A surface that mixes acidic, basic and nonpolar side chains poses a chemical problem: a binder must compensate for the water it strips from each polar group. Here that surface belonged to the Lactococcus copper chaperone CopZ, and the binder was an antibody Fv. All structures and binding effects were computed, and would need experiments to confirm them.

Target: MEKEKFEIKGMTCDHCVMHVTSALENLEGVKSAKVSLKKNEALVKFDADITPVDQMVLAVKDAGYELVR

Starting antibody: VH: QVQLVQSGSEVKKPGASVKVSCKASGYDVRLSSSSWVRQAPGQGLEWMGWINFFNGKAKYGNNLQGRVTVTTDTSTATAYMEVRSLTSDDTAVYYCARLNGGFLKRPEDVWGQGTLVTVSS VL: DVVMTQSPLSLPVTLGQPASISCRSSQSLLKSNGYSRLNWFQQRPGQSPRRLIYKGSNRDSGVPDRFSGSGSGTTFTLKISRVEAEDVGIYYCMQRRGARFTFGQGTKVEIK

The predicted pose of the binder on its target:
């Protein structure tokens, strides 16, 4: 189980926070995602063997935002 | 239109193998896992395993010990489930499903139509 | 594996009356983020299953208000506030605490 902060680009409102949180937490290996609009960050707890970071990048992109590695 | 379409029903003899396909459309499979669930006649649902399209990693239920293999072809958005060494106890409807945890933008639950596999001598 | 136990296994109900289905897990399904990894499914006769409730209490899109989920940890309840004819079928709970999922035995709901 890994815990890592990622910069999230494109969030402008609380609605954006909910979309990014949902995109990450829908992934099977993501235990939790704490998304901060103020910091433009997500603190993600995840199992990298189940959900690699590149899959998180894709999920956030599909939601309309950018997760920076 | 989000859907999962499975291959047609099959009749098999004991000792044979069966491979069921499940083609996804209307969503990006790289964002999800494909689960397999079976239901013997008159019985409840039994989870068989899942596979992540993104990396091909799979997990299996304990009840089928080494007889089940799930694979994916991401280029065709298709998952495959194979059961080897069939017995009459494997007669069931086999479902594929997207069983994701709650994604607000998309329905989380998509089920295939089911594939009846009958094992008889 | 986490064992899921449903009761009752057969539930004859009168149209318009409430129905309640219980599900108990052998291990806590509660996660550190405060939600339980427990889903409820409905299978109408001759159909594929469909999800009704996820994360213990959240109704899926298109699921009528008469369905509600409650409980946490090891004990969960699915309630139908007013049973309708279309609610006939088998209801399953499913845990997804870890990488392997398991279903309860199912509860058959019939109109008496």
């Amino acid at each position: 189980m890994e815990k890592e902060k990622f910069e999230i680009k494109g969030m402008t409102c609380d609605h954006c926070v909910m979309h990014v949180t949902s995109a990450l937490e829908n992934l099977e290996g993501v235990k939790s995602a704490k998304v901060s609009l103020k910091k433009n960050e997500a603190l993600v707890k995840f199992d990298a063997d189940i959900t690699p970071v590149d899959q998180m990048v894709l999920a956030v992109k599909d939601a309309g935002y950018e997760l920076v590695r | 239109q989000v859907q999962l379409v499975q291959s047609g029903s099959e009749v098999k003899k004991p000792g044979a193998s069966v491979k069921v396909s499940c083609k996804a459309s209307g969503y990006d499979v790289r964002l999800s896992s494909s689960s397999w669930v079976r239901q013997a006649p008159g019985q409840g649902l039994e989870w068989m395993g899942w596979i992540n399209f993104f990396n091909g990693k799979a997990k299996y239920g304990n009840n089928l010990q080494g007889r089940v293999t799930v694979t994916t072809d991401t280029s065709t958005a298709t998952a495959y489930m194979e059961v080897r060494s069939l017995t009459s106890d494997d007669t069931a409807v086999y479902y594929c499903a997207r069983l994701n945890g709650g994604f607000l933008k998309r329905p989380e639950d998509v089920w295939g139509q089911g594939t009846l596999v009958t094992v008889s001598s | 594996d986490v064992v899921m136990t449903q009761s009752p296994l057969s539930l004859p109900v009168t149209l318009g009356q409430p129905a309640s289905i219980s599900c108990r897990s052998s291990q806590s399904l509660l996660k550190s983020n405060g939600y339980s990894r427990l889903n409820w499914f409905q299978q109408r006769p001759g159909q594929s299953p469909r999800r009704l409730i996820y994360k213990g209490s959240n109704r899926d899109s298109g699921v009528p208000d008469r369905f509600s989920g409650s409980g946490s940890g090891t004990t969960f309840t699915l309630k139908i506030s007013r049973v309708e004819a279309e609610d006939v079928g088998i209801y399953y709970c499913m845990q997804r605490r870890g990488a392997r999922f398991t279903f309860g035995q199912g509860t058959k709901v019939e109109i008496k």

H: and L: mark heavy- and light-chain residues, numbered sequentially along each chain; unprefixed residues belong to CopZ. Each design was built on and compared with the best so far, called the reference.

The first design swapped H:arginine 106, which formed a salt bridge with Asp62, to asparagine. Predicted binding was stronger, and this became the reference. The asparagine only grazed Asp62, so the contacts did not explain the gain.

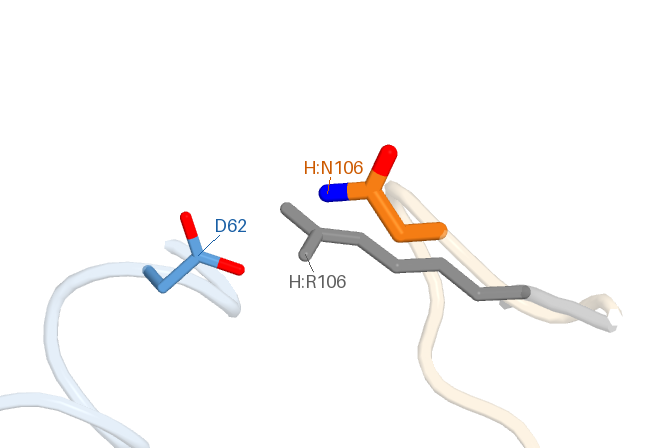
H:arginine 106 to asparagine beside Asp62, with the old side chain gray, the new one orange and target residues blue. Here and below, any dashes link polar atoms that lie close in one sampled model; the text goes by what most predictions agree on, which may be fewer bonds.

Design 2 changed H:asparagine 55, hydrogen-bonded to the backbone of Asp49 and Ile50, to leucine, and H:asparagine 100, which brushed Asn26, to glutamine. The modelled interaction got much weaker. No reliable binding arrangement emerged; leucine may have suited the polar backbone poorly, though either swap could have been responsible.

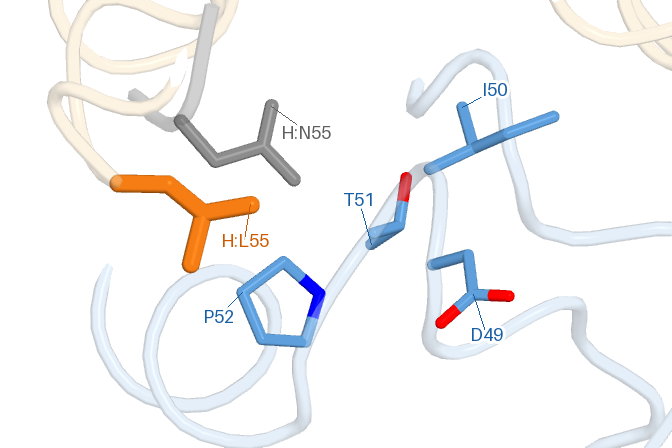
H:asparagine 55 to leucine, with Asp49, Ile50, Thr51 and Pro52.

Next came H:tryptophan 50 to asparagine and H:lysine 105 to asparagine. The tryptophan had rested against Glu28 and Ile50, the lysine against Asp62. This design was predicted to bind far more weakly. The antibody shifted, leaving H:Asn50 just reaching Glu28 and H:Asn105 just reaching Asn26. Losing the broad aromatic ring plausibly contributed.

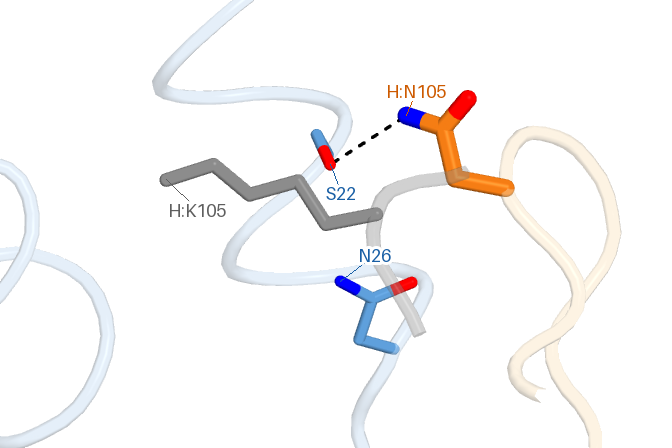
H:lysine 105 to asparagine near Ser22 and Asn26, with the old binder overlaid on the new pose.

Design 4 swapped H:asparagine 106, marginally touching Asp62, to isoleucine, and L:arginine 37 to glycine. The arginine had lain against Glu25 and hydrogen-bonded to the backbone of Val30 and Lys31. Predicted binding was weaker. Neither replacement kept a lasting contact, and glycine's lack of a side chain probably accounted for part of the loss.

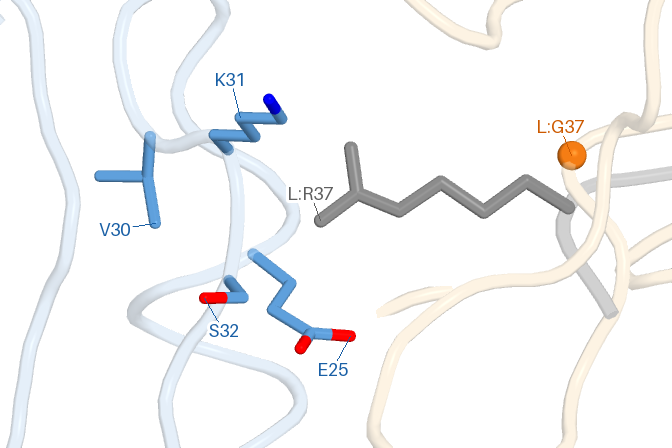
L:arginine 37 to glycine, with Glu25, Val30, Lys31 and Ser32.

In design 5, H:phenylalanine 54 went to alanine and L:tyrosine 35 to proline. The phenylalanine had covered Pro52, Asp54 and Gln55, while the tyrosine skimmed Met18 and Glu25. The pair was predicted to be strongly deleterious. The complex could not be modelled with confidence, perhaps because alanine removed packing surface or proline distorted its loop.

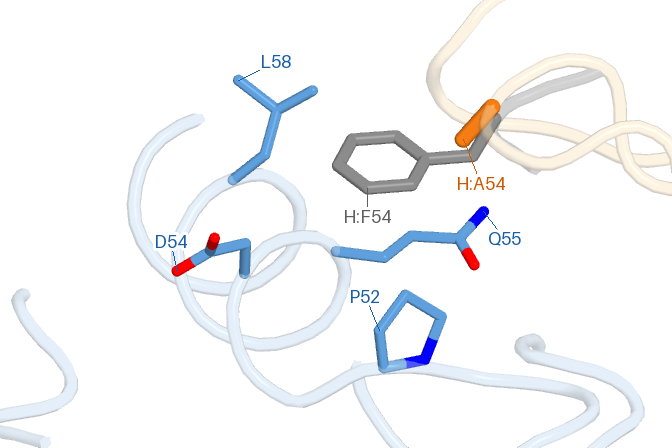
H:phenylalanine 54 to alanine, overlaid on the earlier pose beside Pro52, Asp54, Gln55 and Leu58.

Design 6 combined H:asparagine 52 to glutamine with L:arginine 97 to glutamate. The asparagine had hydrogen-bonded to Gln55 and the Ile50 backbone; the arginine had no persistent partner on CopZ. A much weaker binder was expected. With no dependable structure, both the longer amide and the charge reversal remained possible causes.

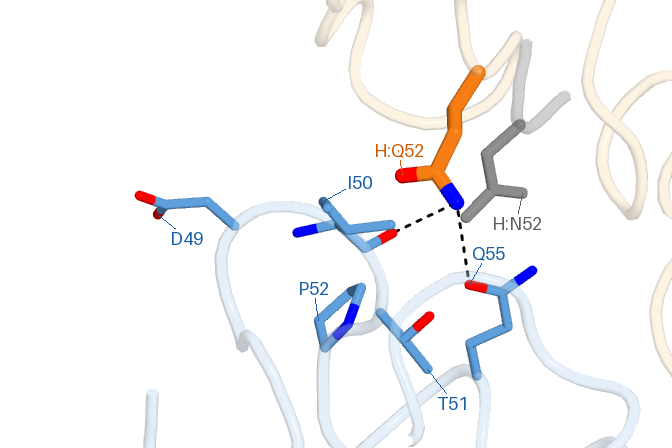
H:asparagine 52 to glutamine, with Asp49 through Pro52 and Gln55.

The seventh design changed H:arginine 30 to threonine and H:asparagine 55 to valine. The arginine had touched Leu58 and bonded through its backbone to Gln55, while the asparagine bonded to the backbone of Asp49 and Ile50. Predicted binding was far weaker, and the antibody's placement was uncertain. A nonpolar residue at H:55 was again a suspect, but was never tested alone.

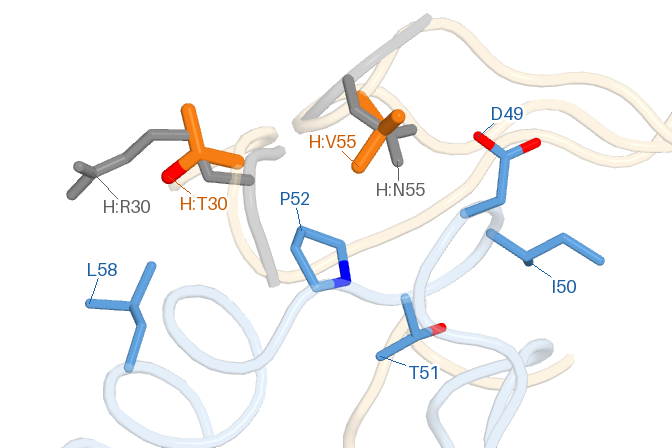
H:asparagine 55 to valine and H:arginine 30 to threonine, overlaid on the earlier pose near Asp49 through Pro52 and Leu58.

Design 8 swapped H:asparagine 55, with those same backbone bonds, to aspartate, and L:lysine 31, hydrogen-bonded to the backbone of CopZ's Lys31, to aspartate. The modelled interaction got much stronger, and both swaps were carried forward. H:Asp55 merely brushed Pro52, and L:Asp31 had no stable contact. However, the antibody repositioned, giving up some packing while H:Arg30 gained a salt bridge to Asp62 and H:Trp50 a hydrogen bond to Glu28. The benefit was probably indirect, and the asparagine's bonds were evidently dispensable.

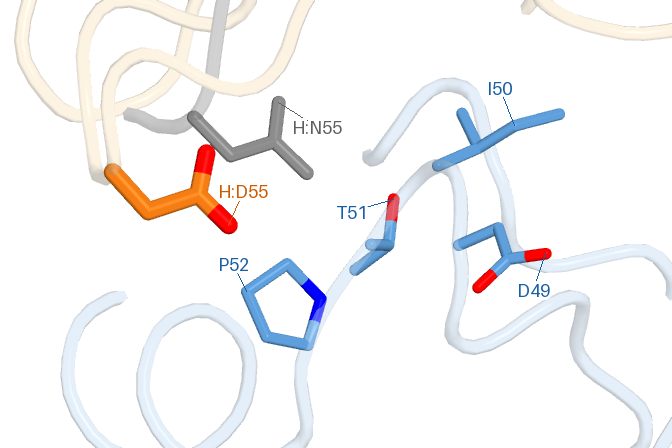
H:asparagine 55 to aspartate, with Asp49, Ile50, Thr51 and Pro52.

Design 9 took H:lysine 59 to tyrosine and H:glycine 101 to aspartate; the originals had lightly touched Asp49 and Glu28, respectively. It was predicted to bind more weakly. The tyrosine met Ile50 and bonded to the Asp49 backbone, and the aspartate's backbone bonded to Asn26. Yet the antibody moved, losing the links from H:Arg30 to Asp62 and H:Trp50 to Glu28, which may have outweighed the local gains.

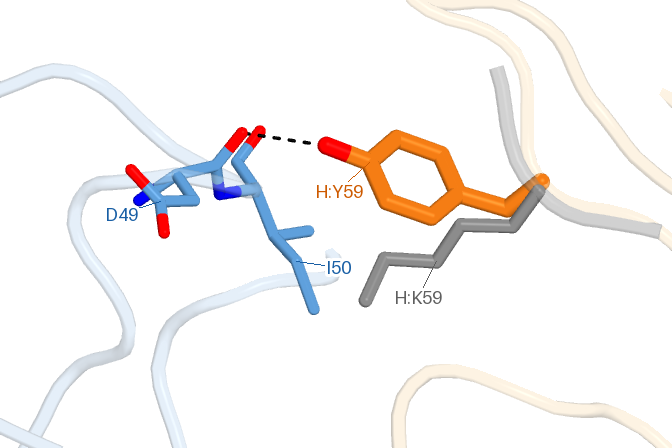
H:lysine 59 to tyrosine near Asp49 and Ile50, with the old binder overlaid on the new pose.

The tenth design swapped H:serine 33, hydrogen-bonded to Glu28, to proline, and L:serine 32, at the fringe of Lys31 and Lys45, to aspartate. The combination was predicted to be highly deleterious. H:Pro33 leaned on Glu28, L:Asp32 scarcely reached Lys45, and salt bridges to Asp62 and Asp49 disappeared. Proline cannot donate a hydrogen bond, and H:Trp50 also lost its bond, so Glu28 may have been left poorly satisfied.

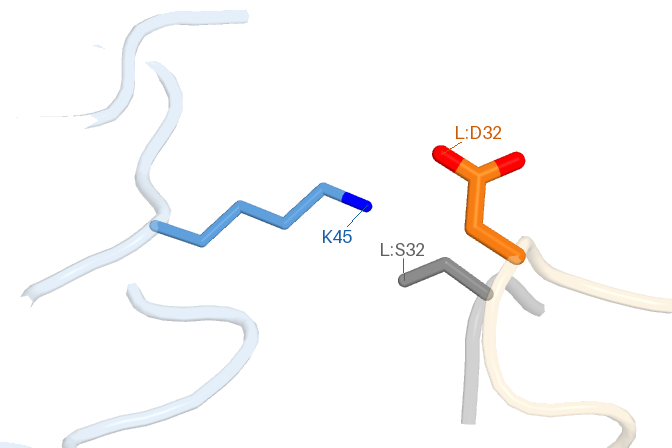
L:serine 32 to aspartate near Lys45, with the old binder overlaid on the new pose.

Design 11 changed only L:alanine 99, in slight contact with Ile50, to proline. Predicted binding was much weaker. The proline made no sustained contact, and the complex rearranged, breaking the salt bridges from L:Arg96 to Glu28 and H:Arg30 to Asp62. Its restricted backbone likely reshaped the loop carrying L:Arg96.

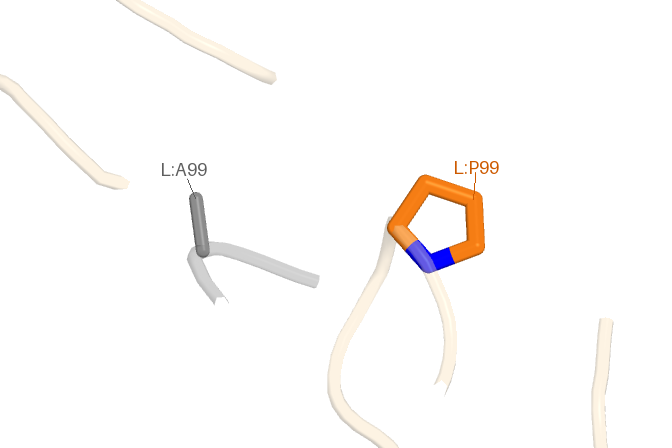
L:alanine 99 to proline, with the old binder overlaid on the new pose and no target residue near enough to draw.

Design 12 paired H:glycine 56 to aspartate with L:asparagine 33 to aspartate. The glycine had no regular target contact, and the asparagine grazed Lys31 and Ser32. This design was predicted to bind more tightly and became the reference. L:Asp33 formed salt bridges with Lys31 and Lys45, and the earlier L:Asp31 now paired with Lys31 too. H:Asp56 remained unengaged, so charge matching by the light chain was the likelier explanation, although neither swap was isolated.

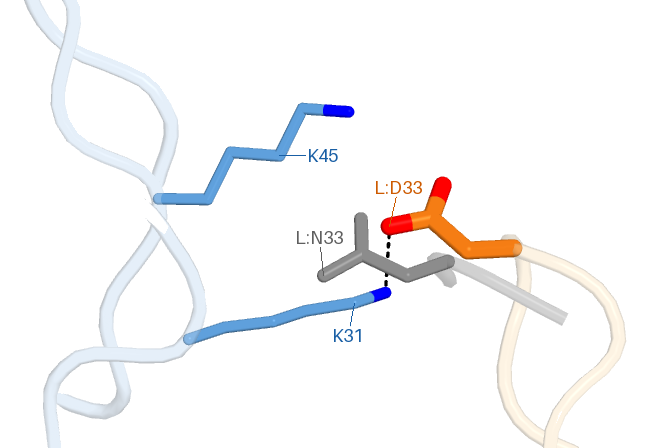
L:asparagine 33 to aspartate near Lys31 and Lys45, with the old binder overlaid on the new pose.

In design 13, H:aspartate 55, skimming Pro52, went back to asparagine, and H:proline 107, seated against Asn26, went to tyrosine. The modelled interaction got far weaker. H:Asn55 still skimmed Pro52, but the tyrosine found no steady partner, and the shifted antibody lost its heavy-chain links from H:Arg30 to Asp62 and H:Trp50 to Glu28. Either swap could have unsettled the arrangement.

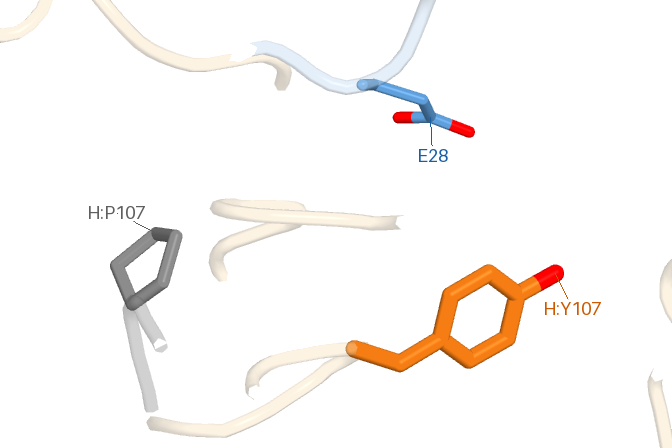
H:proline 107 to tyrosine near Glu28, with the old binder overlaid on the new pose.

Design 14 swapped L:serine 32, hydrogen-bonded to Lys31, to alanine, and L:aspartate 33, paired with Lys31 and Lys45, to glutamate. Together they were predicted to be roughly neutral, and the reference stayed. Alanine lost the hydrogen bond while glutamate kept the salt bridges, suggesting that charge mattered more here than side-chain length.

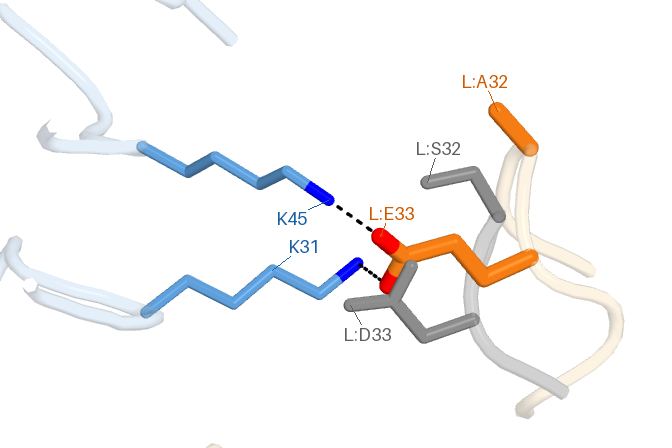
L:aspartate 33 to glutamate and L:serine 32 to alanine, with Lys31 and Lys45.

Design 15 changed H:asparagine 52, still bonded to Gln55 and the Ile50 backbone, to serine. Predicted binding was essentially unchanged, and the swap was not kept. Serine held neither partner, but the H:Leu31 backbone gained a hydrogen bond to Gln55, possibly compensating.

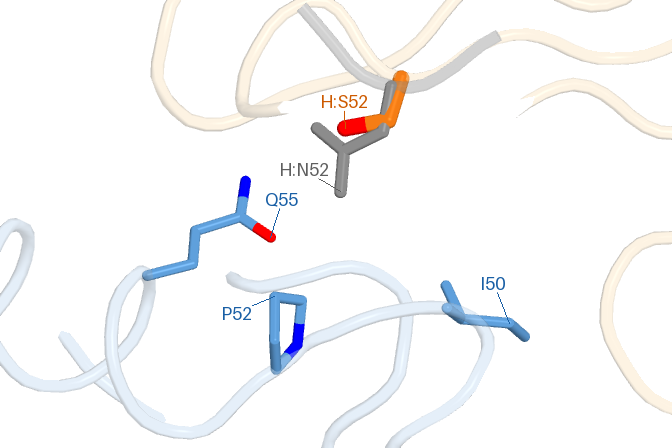
H:asparagine 52 to serine, with Ile50, Pro52 and Gln55.

The best overall was design 12, expected to be a much stronger binder than the starting antibody. It carried H:Asp55, H:Asp56, H:Asn106, L:Asp31 and L:Asp33, and its interface was modelled with confidence.

Final antibody: VH: QVQLVQSGSEVKKPGASVKVSCKASGYDVRLSSSSWVRQAPGQGLEWMGWINFFDDKAKYGNNLQGRVTVTTDTSTATAYMEVRSLTSDDTAVYYCARLNGGFLKNPEDVWGQGTLVTVSS VL: DVVMTQSPLSLPVTLGQPASISCRSSQSLLDSDGYSRLNWFQQRPGQSPRRLIYKGSNRDSGVPDRFSGSGSGTTFTLKISRVEAEDVGIYYCMQRRGARFTFGQGTKVEIK

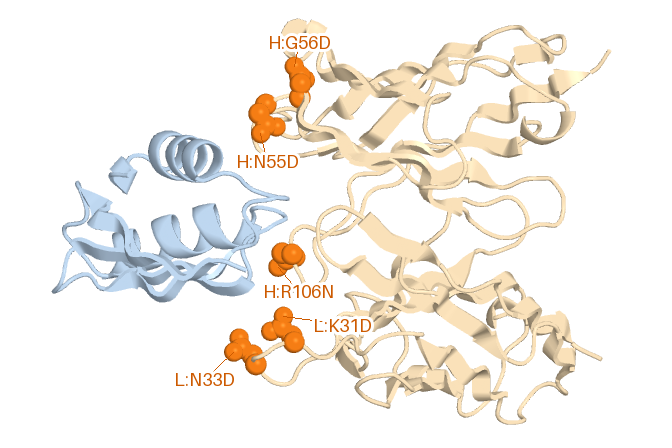
The final complex, with CopZ pale blue, the antibody pale orange and side chains that differ from the start as orange spheres.

Overall, the predictions favored a binder with nonpolar packing and matched charges. H:Leu31 covered Leu27, Leu58 and Ala59, while aromatic H:Phe54 and H:Trp50 covered the Pro52 region and Ile50. Basic H:Arg30, H:Lys57 and L:Arg96 met Asp62, Asp49 and Glu28, respectively, and Glu28 also accepted hydrogen bonds from H:Ser33 and H:Trp50. Opposite Lys31 and Lys45, the models favored an acidic loop, with aspartate at L:31 and either acid at L:33. Aspartate at H:55 accompanied the preferred pose.

The predictions argued against proline at L:99. Less certainly, because those swaps came in pairs, they disfavored shrinking the aromatics, placing nonpolar residues at H:55, introducing proline at H:33 or L:35, and replacing L:Arg37 or H:Pro107. They also favored preserving the wider network around Glu28 and Asp62 over adding local contacts at its expense.